# Editing an antibody Fv against a Marinobacter GGDEF domain

A surface that mixes carboxylates, basic side chains and hydrophobic groups poses a chemical problem: a binder must pay for stripping water from whatever charges it covers. The target here, a GGDEF domain-containing protein from an unclassified Marinobacter, presented such a surface. Every structure and outcome below came from a model's prediction, and none was measured at the bench.

Target: MLKVRNGKSQERLVFVLRDDSARRRENERLSWEASHDPLTQLLNRRAFGLGLDKALLEAGQNKVATVMCLIDLDHFKPVNDKGGHLTGDELLRRLADLLRQTVRQSDTVARLGGDEFGILLPSCGMECAEALAERIRAGIEVLVVEHEGEDYSVTASIGLAQINPTDTSTKAIMARADEGSYLAKGRGRNQVVLMSGA

Starting Fv: VH: EVKLVESGGGLVKPGGSLKLSCAASGFTFSDYWMSWVRQSPEKRLEWVAEVNQDGSEKYYPDTVTGRFTISRDNAKNILYLEMSSLRSEDTAMYYCTRNHRPDSDGSYFGYWGQGTLVTVSA VL: DILLTQSPASLSASVGETVTITCRASENVGNKVAWYQQKQGKSPQLLVYNGFYDAEGVPSRFSGSGSDTQFSLKINTLQPEDFGTYYCQHFYDYPTTFGGGTKLEIK

Predicted structure:
Amino acid sequence: MLKVRNGKSQERLVFVLRDDSARRRENERLSWEASHDPLTQLLNRRAFGLGLDKALLEAGQNKVATVMCLIDLDHFKPVNDKGGHLTGDELLRRLADLLRQTVRQSDTVARLGGDEFGILLPSCGMECAEALAERIRAGIEVLVVEHEGEDYSVTASIGLAQINPTDTSTKAIMARADEGSYLAKGRGRNQVVLMSGA
Amino acid sequence: EVKLVESGGGLVKPGGSLKLSCAASGFTFSDYWMSWVRQSPEKRLEWVAEVNQDGSEKYYPDTVTGRFTISRDNAKNILYLEMSSLRSEDTAMYYCTRNHRPDSDGSYFGYWGQGTLVTVSA
Amino acid sequence: DILLTQSPASLSASVGETVTITCRASENVGNKVAWYQQKQGKSPQLLVYNGFYDAEGVPSRFSGSGSDTQFSLKINTLQPEDFGTYYCQHFYDYPTTFGGGTKLEIK
Repeated sequence: MLKVRNGKSQERLVFVLRDDSARRRENERLSWEASHDPLTQLLNRRAFGLGLDKALLEAGQNKVATVMCLIDLDHFKPVNDKGGHLTGDELLRRLADLLRQTVRQSDTVARLGGDEFGILLPSCGMECAEALAERIRAGIEVLVVEHEGEDYSVTASIGLAQINPTDTSTKAIMARADEGSYLAKGRGRNQVVLMSGA
Repeated sequence: EVKLVESGGGLVKPGGSLKLSCAASGFTFSDYWMSWVRQSPEKRLEWVAEVNQDGSEKYYPDTVTGRFTISRDNAKNILYLEMSSLRSEDTAMYYCTRNHRPDSDGSYFGYWGQGTLVTVSA
Repeated sequence: DILLTQSPASLSASVGETVTITCRASENVGNKVAWYQQKQGKSPQLLVYNGFYDAEGVPSRFSGSGSDTQFSLKINTLQPEDFGTYYCQHFYDYPTTFGGGTKLEIK
């Protein structure tokens, strides 16, 4: 029996601190999983969409020049088919590291799914965005993953779309950047295509 | 605006031949892969042909391989489908489509024409 | 060939309801699925591609989800113009194939 004596009444409230660390860690894990890709730890598609919503709103309010960059890997399916899924996964992880090392702290970098990545470049006009996209393209081109004595590599087809205050939706911006990557593939892959705005 | 207008459909007897055309406008035709997709009387959709930007790569499902030939004329902005050895099961509405082809072995179809009807009947 | 199985084959709903249409692939197709709407007497029109991206001009009440073998199209707060037939399509490998369709009718 614990007893508090009158002569010790000012002693001490013994607060039994309940350790909430496990509950906080679980809540933080759930929040992270809701916004991040489990393979690469980049932002996921949902978080990218929220970032794009914000960028469009800011374009209308502050006239901030934001560019969306869509990266679509060339020949990624054969890497999985010939090197196995673990090889493809390692390539995606190394690509994610390259993207993190190349972008600024203010930039948004996400994996949109499969072999597609998105970047938002605030306060960056099309010339600035083209220079960054070309650095990314060149970095991807020389990236190599080895598996069982074989080297696996990809290139990237990259579309750039400027976010304008006159854009009617983030869907239009996404479609314009995606069309850029599609045109890059048709023009020989491994290149950057700049799309005019709405 | 993107416009795709098909023509050349009609009634043909089994074993016969037909050539469909699709006139394209509102975009740089030579930048895009193009396809033909058909819809049967039962409303089932089936992709039947695809061609790359310069016409050098052509793809078909087994259901039409050897009988159908896709081609394009980039100077005139026209997509073609030559159909031969036609069968009753080829009866369908034939749609011309402008494709998106990500890094995969297939396309999704962003823009569709109004279609042209091909009926194969004795 | 990859088979797509749509459910349900037909569906009756009222204006203002929320409905979900599903598409199951016989093999893993990643996110390489598209959805189309076809109104009576018209050609199909693209709604969703790569499992998630809405096509230009598509109302925000349409949303795609899913991956690998299980995909859904959700239509929030149905409008009169949403009645018609919906198709899923994979574009992971040749031949690209379509689901059998889901006819959405007014109740």

Numbering runs sequentially along each chain. Binder residues are marked VH or VL, and unmarked residues belong to the target.

## Round 1: VL Gly30 to Met

VL Gly30, in CDR-L1, had no assignable contacts because the starting Fv could not be placed reliably. According to the prediction, Met made the binder better at holding the target, and this design became the current lead.

VL Met30 lay against target Phe76, Gly114 and Asp115. Its flexible, nonpolar side chain probably supplied an anchor that glycine could not.

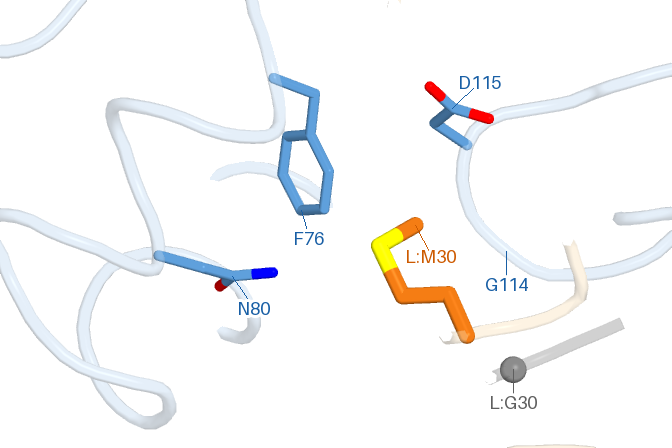
VL Gly30 to Met near target Phe76, Asn80, Gly114 and Asp115, with the old side chain gray, the new one orange and target residues blue. Throughout, dashed lines are the polar contacts of just the one model drawn; the text counts only contacts that most of the models share.

## Round 2: VL Tyr53 to Trp

VL Tyr53, in CDR-L2, rested on target Leu112 and Met174. Once Trp was in place, the predicted interaction was preserved at about the same level, and the edit was set aside.

The indole kept both contacts and also reached Arg45. Either ring apparently covered this patch adequately.

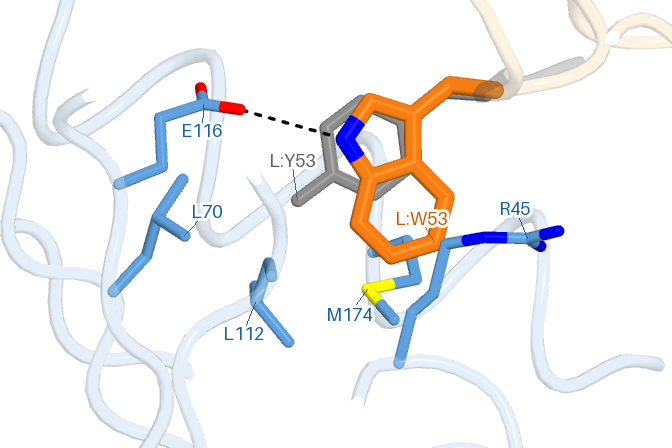
VL Tyr53 to Trp near target Arg45, Leu70, Leu112, Glu116 and Met174.

## Round 3: VL Asp54 to Glu

VL Asp54, in CDR-L2, formed a salt bridge with target Lys171. When Glu was introduced, computed binding held steady, and the current lead kept Asp.

The bridge survived, presumably because a flexible lysine can meet a carboxylate at either length.

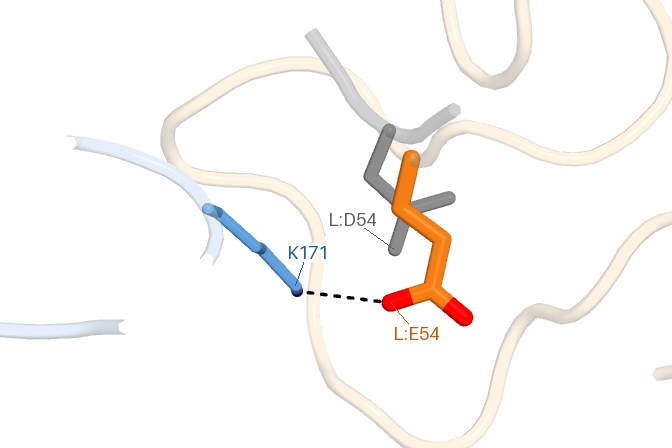
VL Asp54 to Glu near target Lys171.

## Round 4: VH His100 to Gly

VH His100, in CDR-H3, leaned on target Tyr182. With Gly, the modelled binder held the target more firmly, and the edit was carried forward.

The backbone of VH Gly100 hydrogen-bonded to Tyr182. Next door, VH Arg101 moved away from the like-charged Arg189 and formed salt bridges with Asp72, Glu116 and Asp178, while VH Asp103 left Asp74. Removing the side chain probably let the loop settle where its charges were better matched.

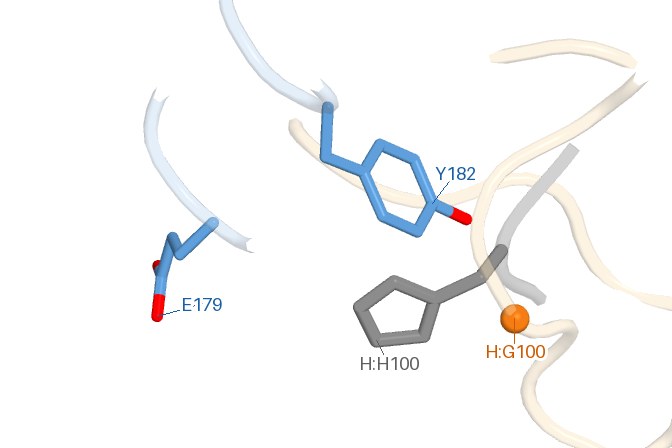
VH His100 to Gly near target Glu179 and Tyr182.

## Round 5: VL Asn50 to Glu

VL Asn50, in CDR-L2, hydrogen-bonded to target Glu116. With Glu substituted, recognition was predicted to deteriorate, so Asn stayed.

The new carboxylate sat close to Asp72, Glu116 and Asp178, making repulsion the likely cause. VL Tyr49 gained a hydrogen bond to Asp178, but VH Gly100 lost its bond to Tyr182, and VH Arg101 slipped off Ser181 and Lys185.

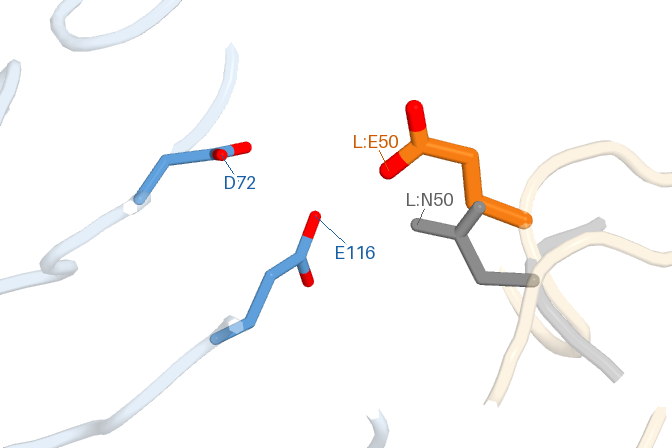
VL Asn50 to Glu near target Asp72 and Glu116.

## Round 6: VH Tyr32 to Lys and VL Tyr53 to Trp

VH Tyr32, in CDR-H1, hydrogen-bonded to target Glu179 and touched Tyr182. VL Tyr53 now contacted Arg45 and Leu112 and hydrogen-bonded to Glu116. With both edits, the computed association seemed to improve greatly, and both entered the current lead.

VH Lys32 formed a salt bridge with Glu179 while still lying against Tyr182, and VL Trp53 covered Leu112 and Met174. Trp alone had been neutral in an earlier lead, which pointed toward the new charge pair, though this round could not separate the edits.

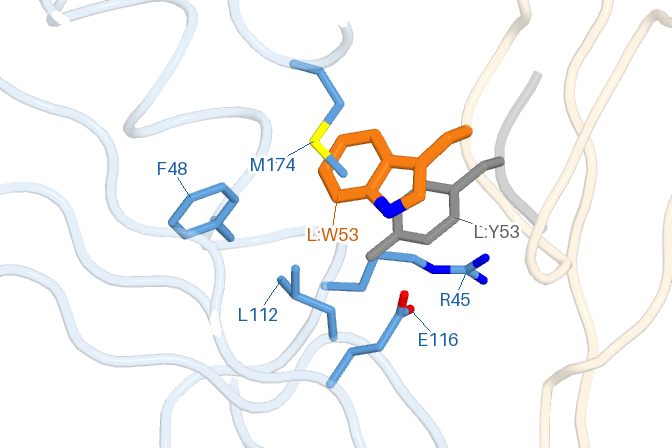
VL Tyr53 to Trp near target Arg45, Phe48, Leu112, Glu116 and Met174.

## Round 7: VL Tyr49 to Phe and VL Asp93 to Ala

VL Tyr49, in the framework, grazed target Met174, and VL Asp93, in CDR-L3, was salt-bridged to Lys77. According to the prediction, the pair left the binder no better or worse at holding the target. Neither edit was kept.

VL Phe49 made no consistent contact, VL Ala93 only brushed Lys77, and VL Phe52 picked up Leu112. The lost bridge may have been worth little, or other changes may have offset it.

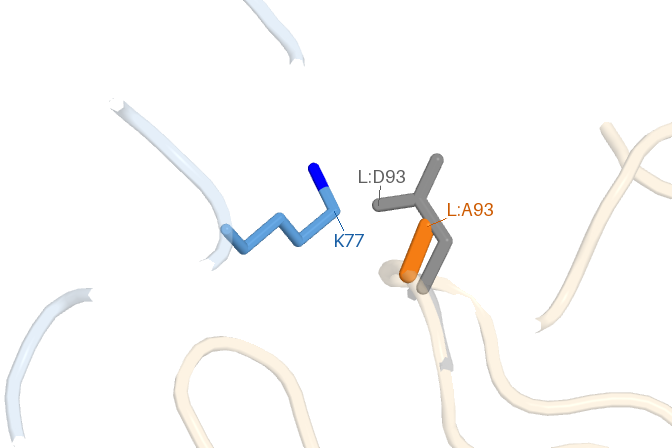
VL Asp93 to Ala near target Lys77.

## Round 8: VH Gly100 to Gln

In the current lead, VH Gly100 only skimmed target Tyr182. Once it became Gln, the predicted interaction was severely undermined, and Gly was retained.

Gln scarcely reached Asp178 and Tyr182, while VH Arg101 lost its packing against Asp72 and Ser181. A new salt bridge from VH Asp103 to Lys185 did not compensate. As with His, a side chain here seemed to disturb the neighbouring arginine.

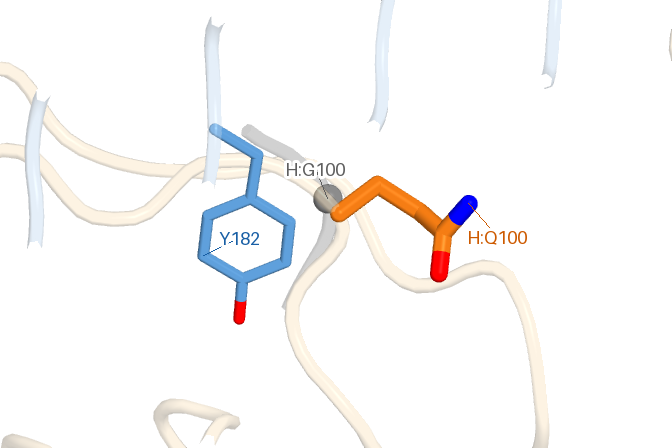
VH Gly100 to Gln near target Tyr182.

## Round 9: VH Arg101 to Tyr and VL Tyr92 to Phe

VH Arg101, in CDR-H3, bridged the three target carboxylates and lay along Ser181, Tyr182 and Lys185. VL Tyr92, in CDR-L3, rested on Lys77. When both edits were introduced, modelled binding declined sharply, and they were dropped.

VH Tyr101 reached only Asp72, with a hydrogen bond, and VH Ser104 and VH Asp105 lost their packing on Lys77. VL Phe92 kept its contact. Leaving the acidic cluster without a cation was the likelier cause, although neither edit was tested alone.

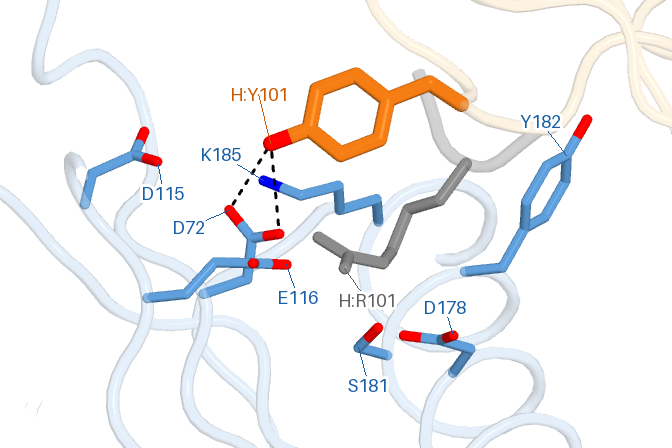
VH Arg101 to Tyr near target Asp72, Asp115, Glu116, Asp178, Ser181, Tyr182 and Lys185.

## Round 10: VH Gly100 to Ile

VH Gly100 again began with marginal contact to target Tyr182. With Ile, the modelled binder held the target far less firmly, and the current lead stood.

Ile hardly touched Tyr182, and VH Arg101 came away from Ser181 and Lys185. Aromatic, polar and aliphatic residues had all trailed glycine, suggesting that the loop needed its small size or backbone freedom.

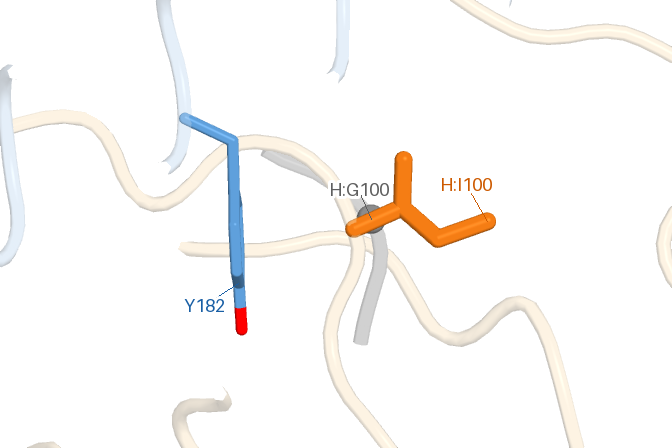
VH Gly100 to Ile near target Tyr182.

## Round 11: VH Lys32 to Arg and VH Ser104 to Lys

VH Lys32 paired with target Glu179 and touched Tyr182, while VH Ser104, in CDR-H3, sat against Lys77. With both replaced, recognition was expected to deteriorate badly, and neither edit was adopted.

VH Arg32 kept both contacts, but VH Lys104 found no stable partner. VH Trp33 lost its backbone hydrogen bond to Tyr182, and VH Asp31 left Leu183. Either the bulkier arginine shifted CDR-H1 or the new lysine was repelled by Lys77, or both.

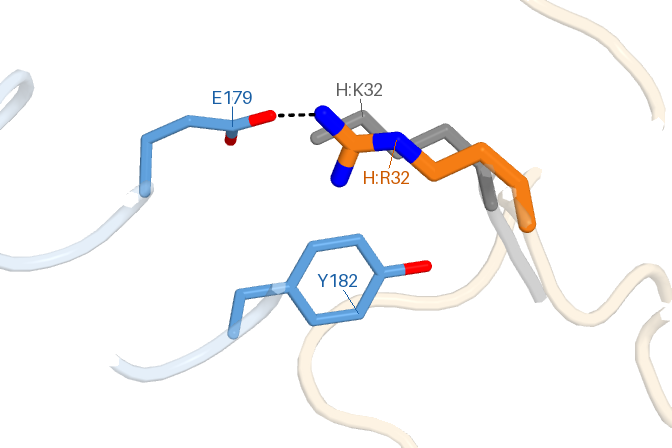
VH Lys32 to Arg near target Glu179 and Tyr182.

## Round 12: VL Trp53 to Tyr

VL Trp53 covered target Leu112 and Met174. With Tyr restored, the computed association seemed to hold, and the current lead kept Trp.

Tyr contacted Arg45 and Met174. Because this variant retained VH Lys32, it indicated that the lysine accounted for most of the gain in round 6.

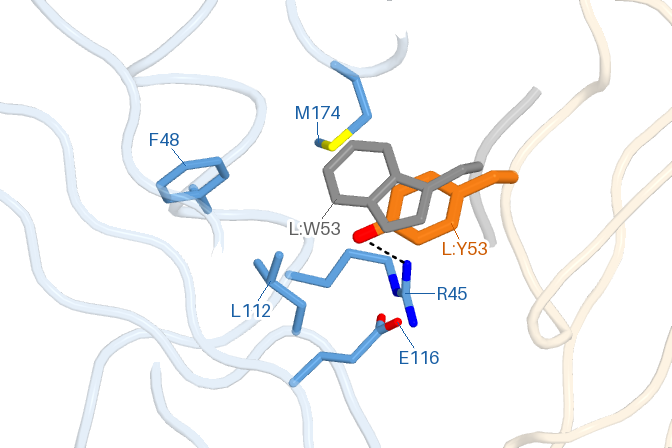
VL Trp53 to Tyr near target Arg45, Phe48, Leu112, Glu116 and Met174.

## Round 13: VL Tyr92 to Trp

VL Tyr92 lay against target Lys77. According to the prediction, Trp made the binder about equally good at holding the target, and it was not taken up.

The larger ring found only the same lysine, so its extra area apparently went unused.

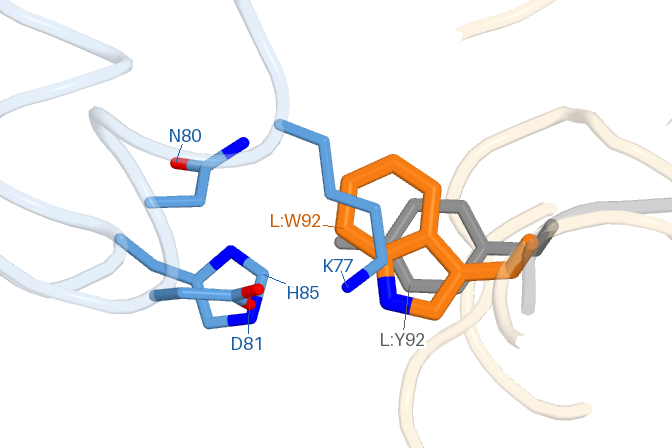
VL Tyr92 to Trp near target Lys77, Asn80, Asp81 and His85.

## Round 14: VL Lys32 to Glu and VL Gly51 to Thr

VL Lys32, in CDR-L1, formed a salt bridge with target Asp115, and VL Gly51, in CDR-L2, grazed Arg45. Once both edits were made, the predicted interaction was heavily undermined, and the pair was discarded.

The Fv could no longer be placed reliably, so no contacts could be read. Reversing the charge opposite Asp115 was a plausible cause, but branched Thr might also have strained CDR-L2.

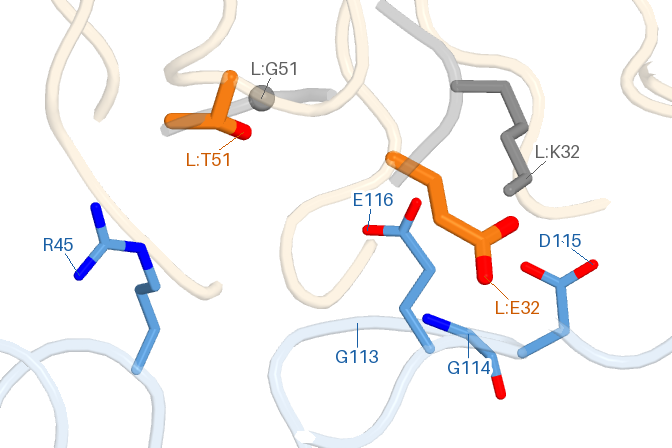
VL Lys32 to Glu and VL Gly51 to Thr near target Arg45, Gly113, Gly114, Asp115 and Glu116.

## Round 15: VL Gly51 to Pro

VL Gly51 made only glancing contact with target Arg45. When Pro was introduced, computed binding declined, and Gly stayed.

Pro brushed Arg45 too, while VL Asn31 lost its packing on Gly113. The contacts explained little, though proline may have restricted a backbone shape that glycine allowed.

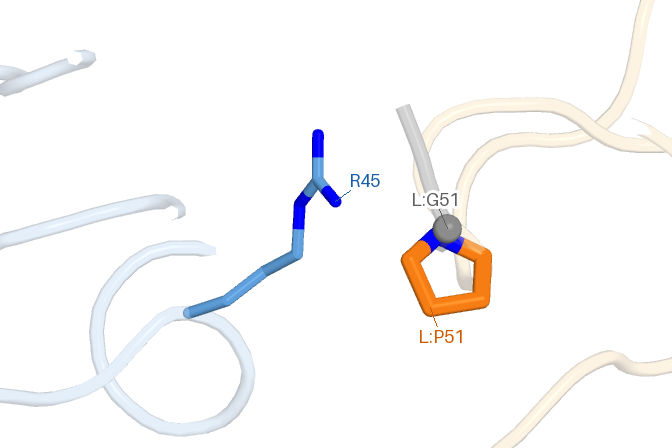
VL Gly51 to Pro near target Arg45.

## The resulting design and what the target wants

The best design was the lead from round 6, carrying VL Gly30 to Met, VH His100 to Gly, VH Tyr32 to Lys and VL Tyr53 to Trp. It was predicted to bind far better than the start, with a confidently modelled interface.

Final Fv: VH: EVKLVESGGGLVKPGGSLKLSCAASGFTFSDKWMSWVRQSPEKRLEWVAEVNQDGSEKYYPDTVTGRFTISRDNAKNILYLEMSSLRSEDTAMYYCTRNGRPDSDGSYFGYWGQGTLVTVSA VL: DILLTQSPASLSASVGETVTITCRASENVMNKVAWYQQKQGKSPQLLVYNGFWDAEGVPSRFSGSGSDTQFSLKINTLQPEDFGTYYCQHFYDYPTTFGGGTKLEIK

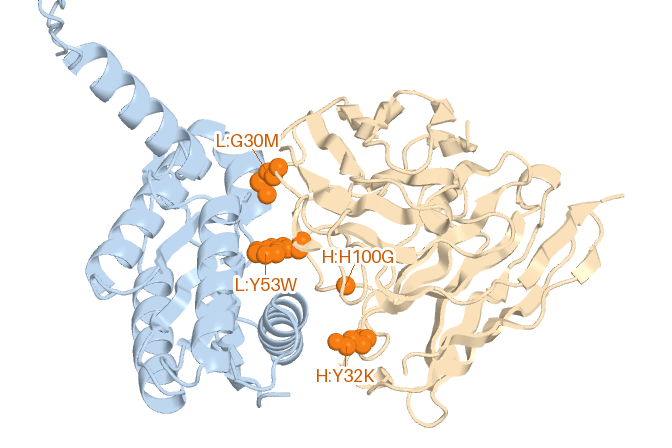
The final complex, with the target pale blue, the binder pale orange and side chains that differ from the start as orange spheres.

The predictions favored cations facing the target's acids: VH Arg101 at Asp72, Glu116 and Asp178, VH Lys32 at Glu179, and VL Lys32 at Asp115, though the roles of VH Arg101 and VL Lys32 were inferred from contacts and paired edits. They also favored glycine at VH 100, nonpolar Met at VL 30 against Phe76, and a neutral hydrogen-bonding residue at VL 50. Either Tyr or Trp served at VL 53 and VL 92, and either Asp or Glu at VL 54.

They disfavored a carboxylate beside the acidic cluster, bulk at VH 100, proline at VL 51 and, less certainly, a lysine beside target Lys77.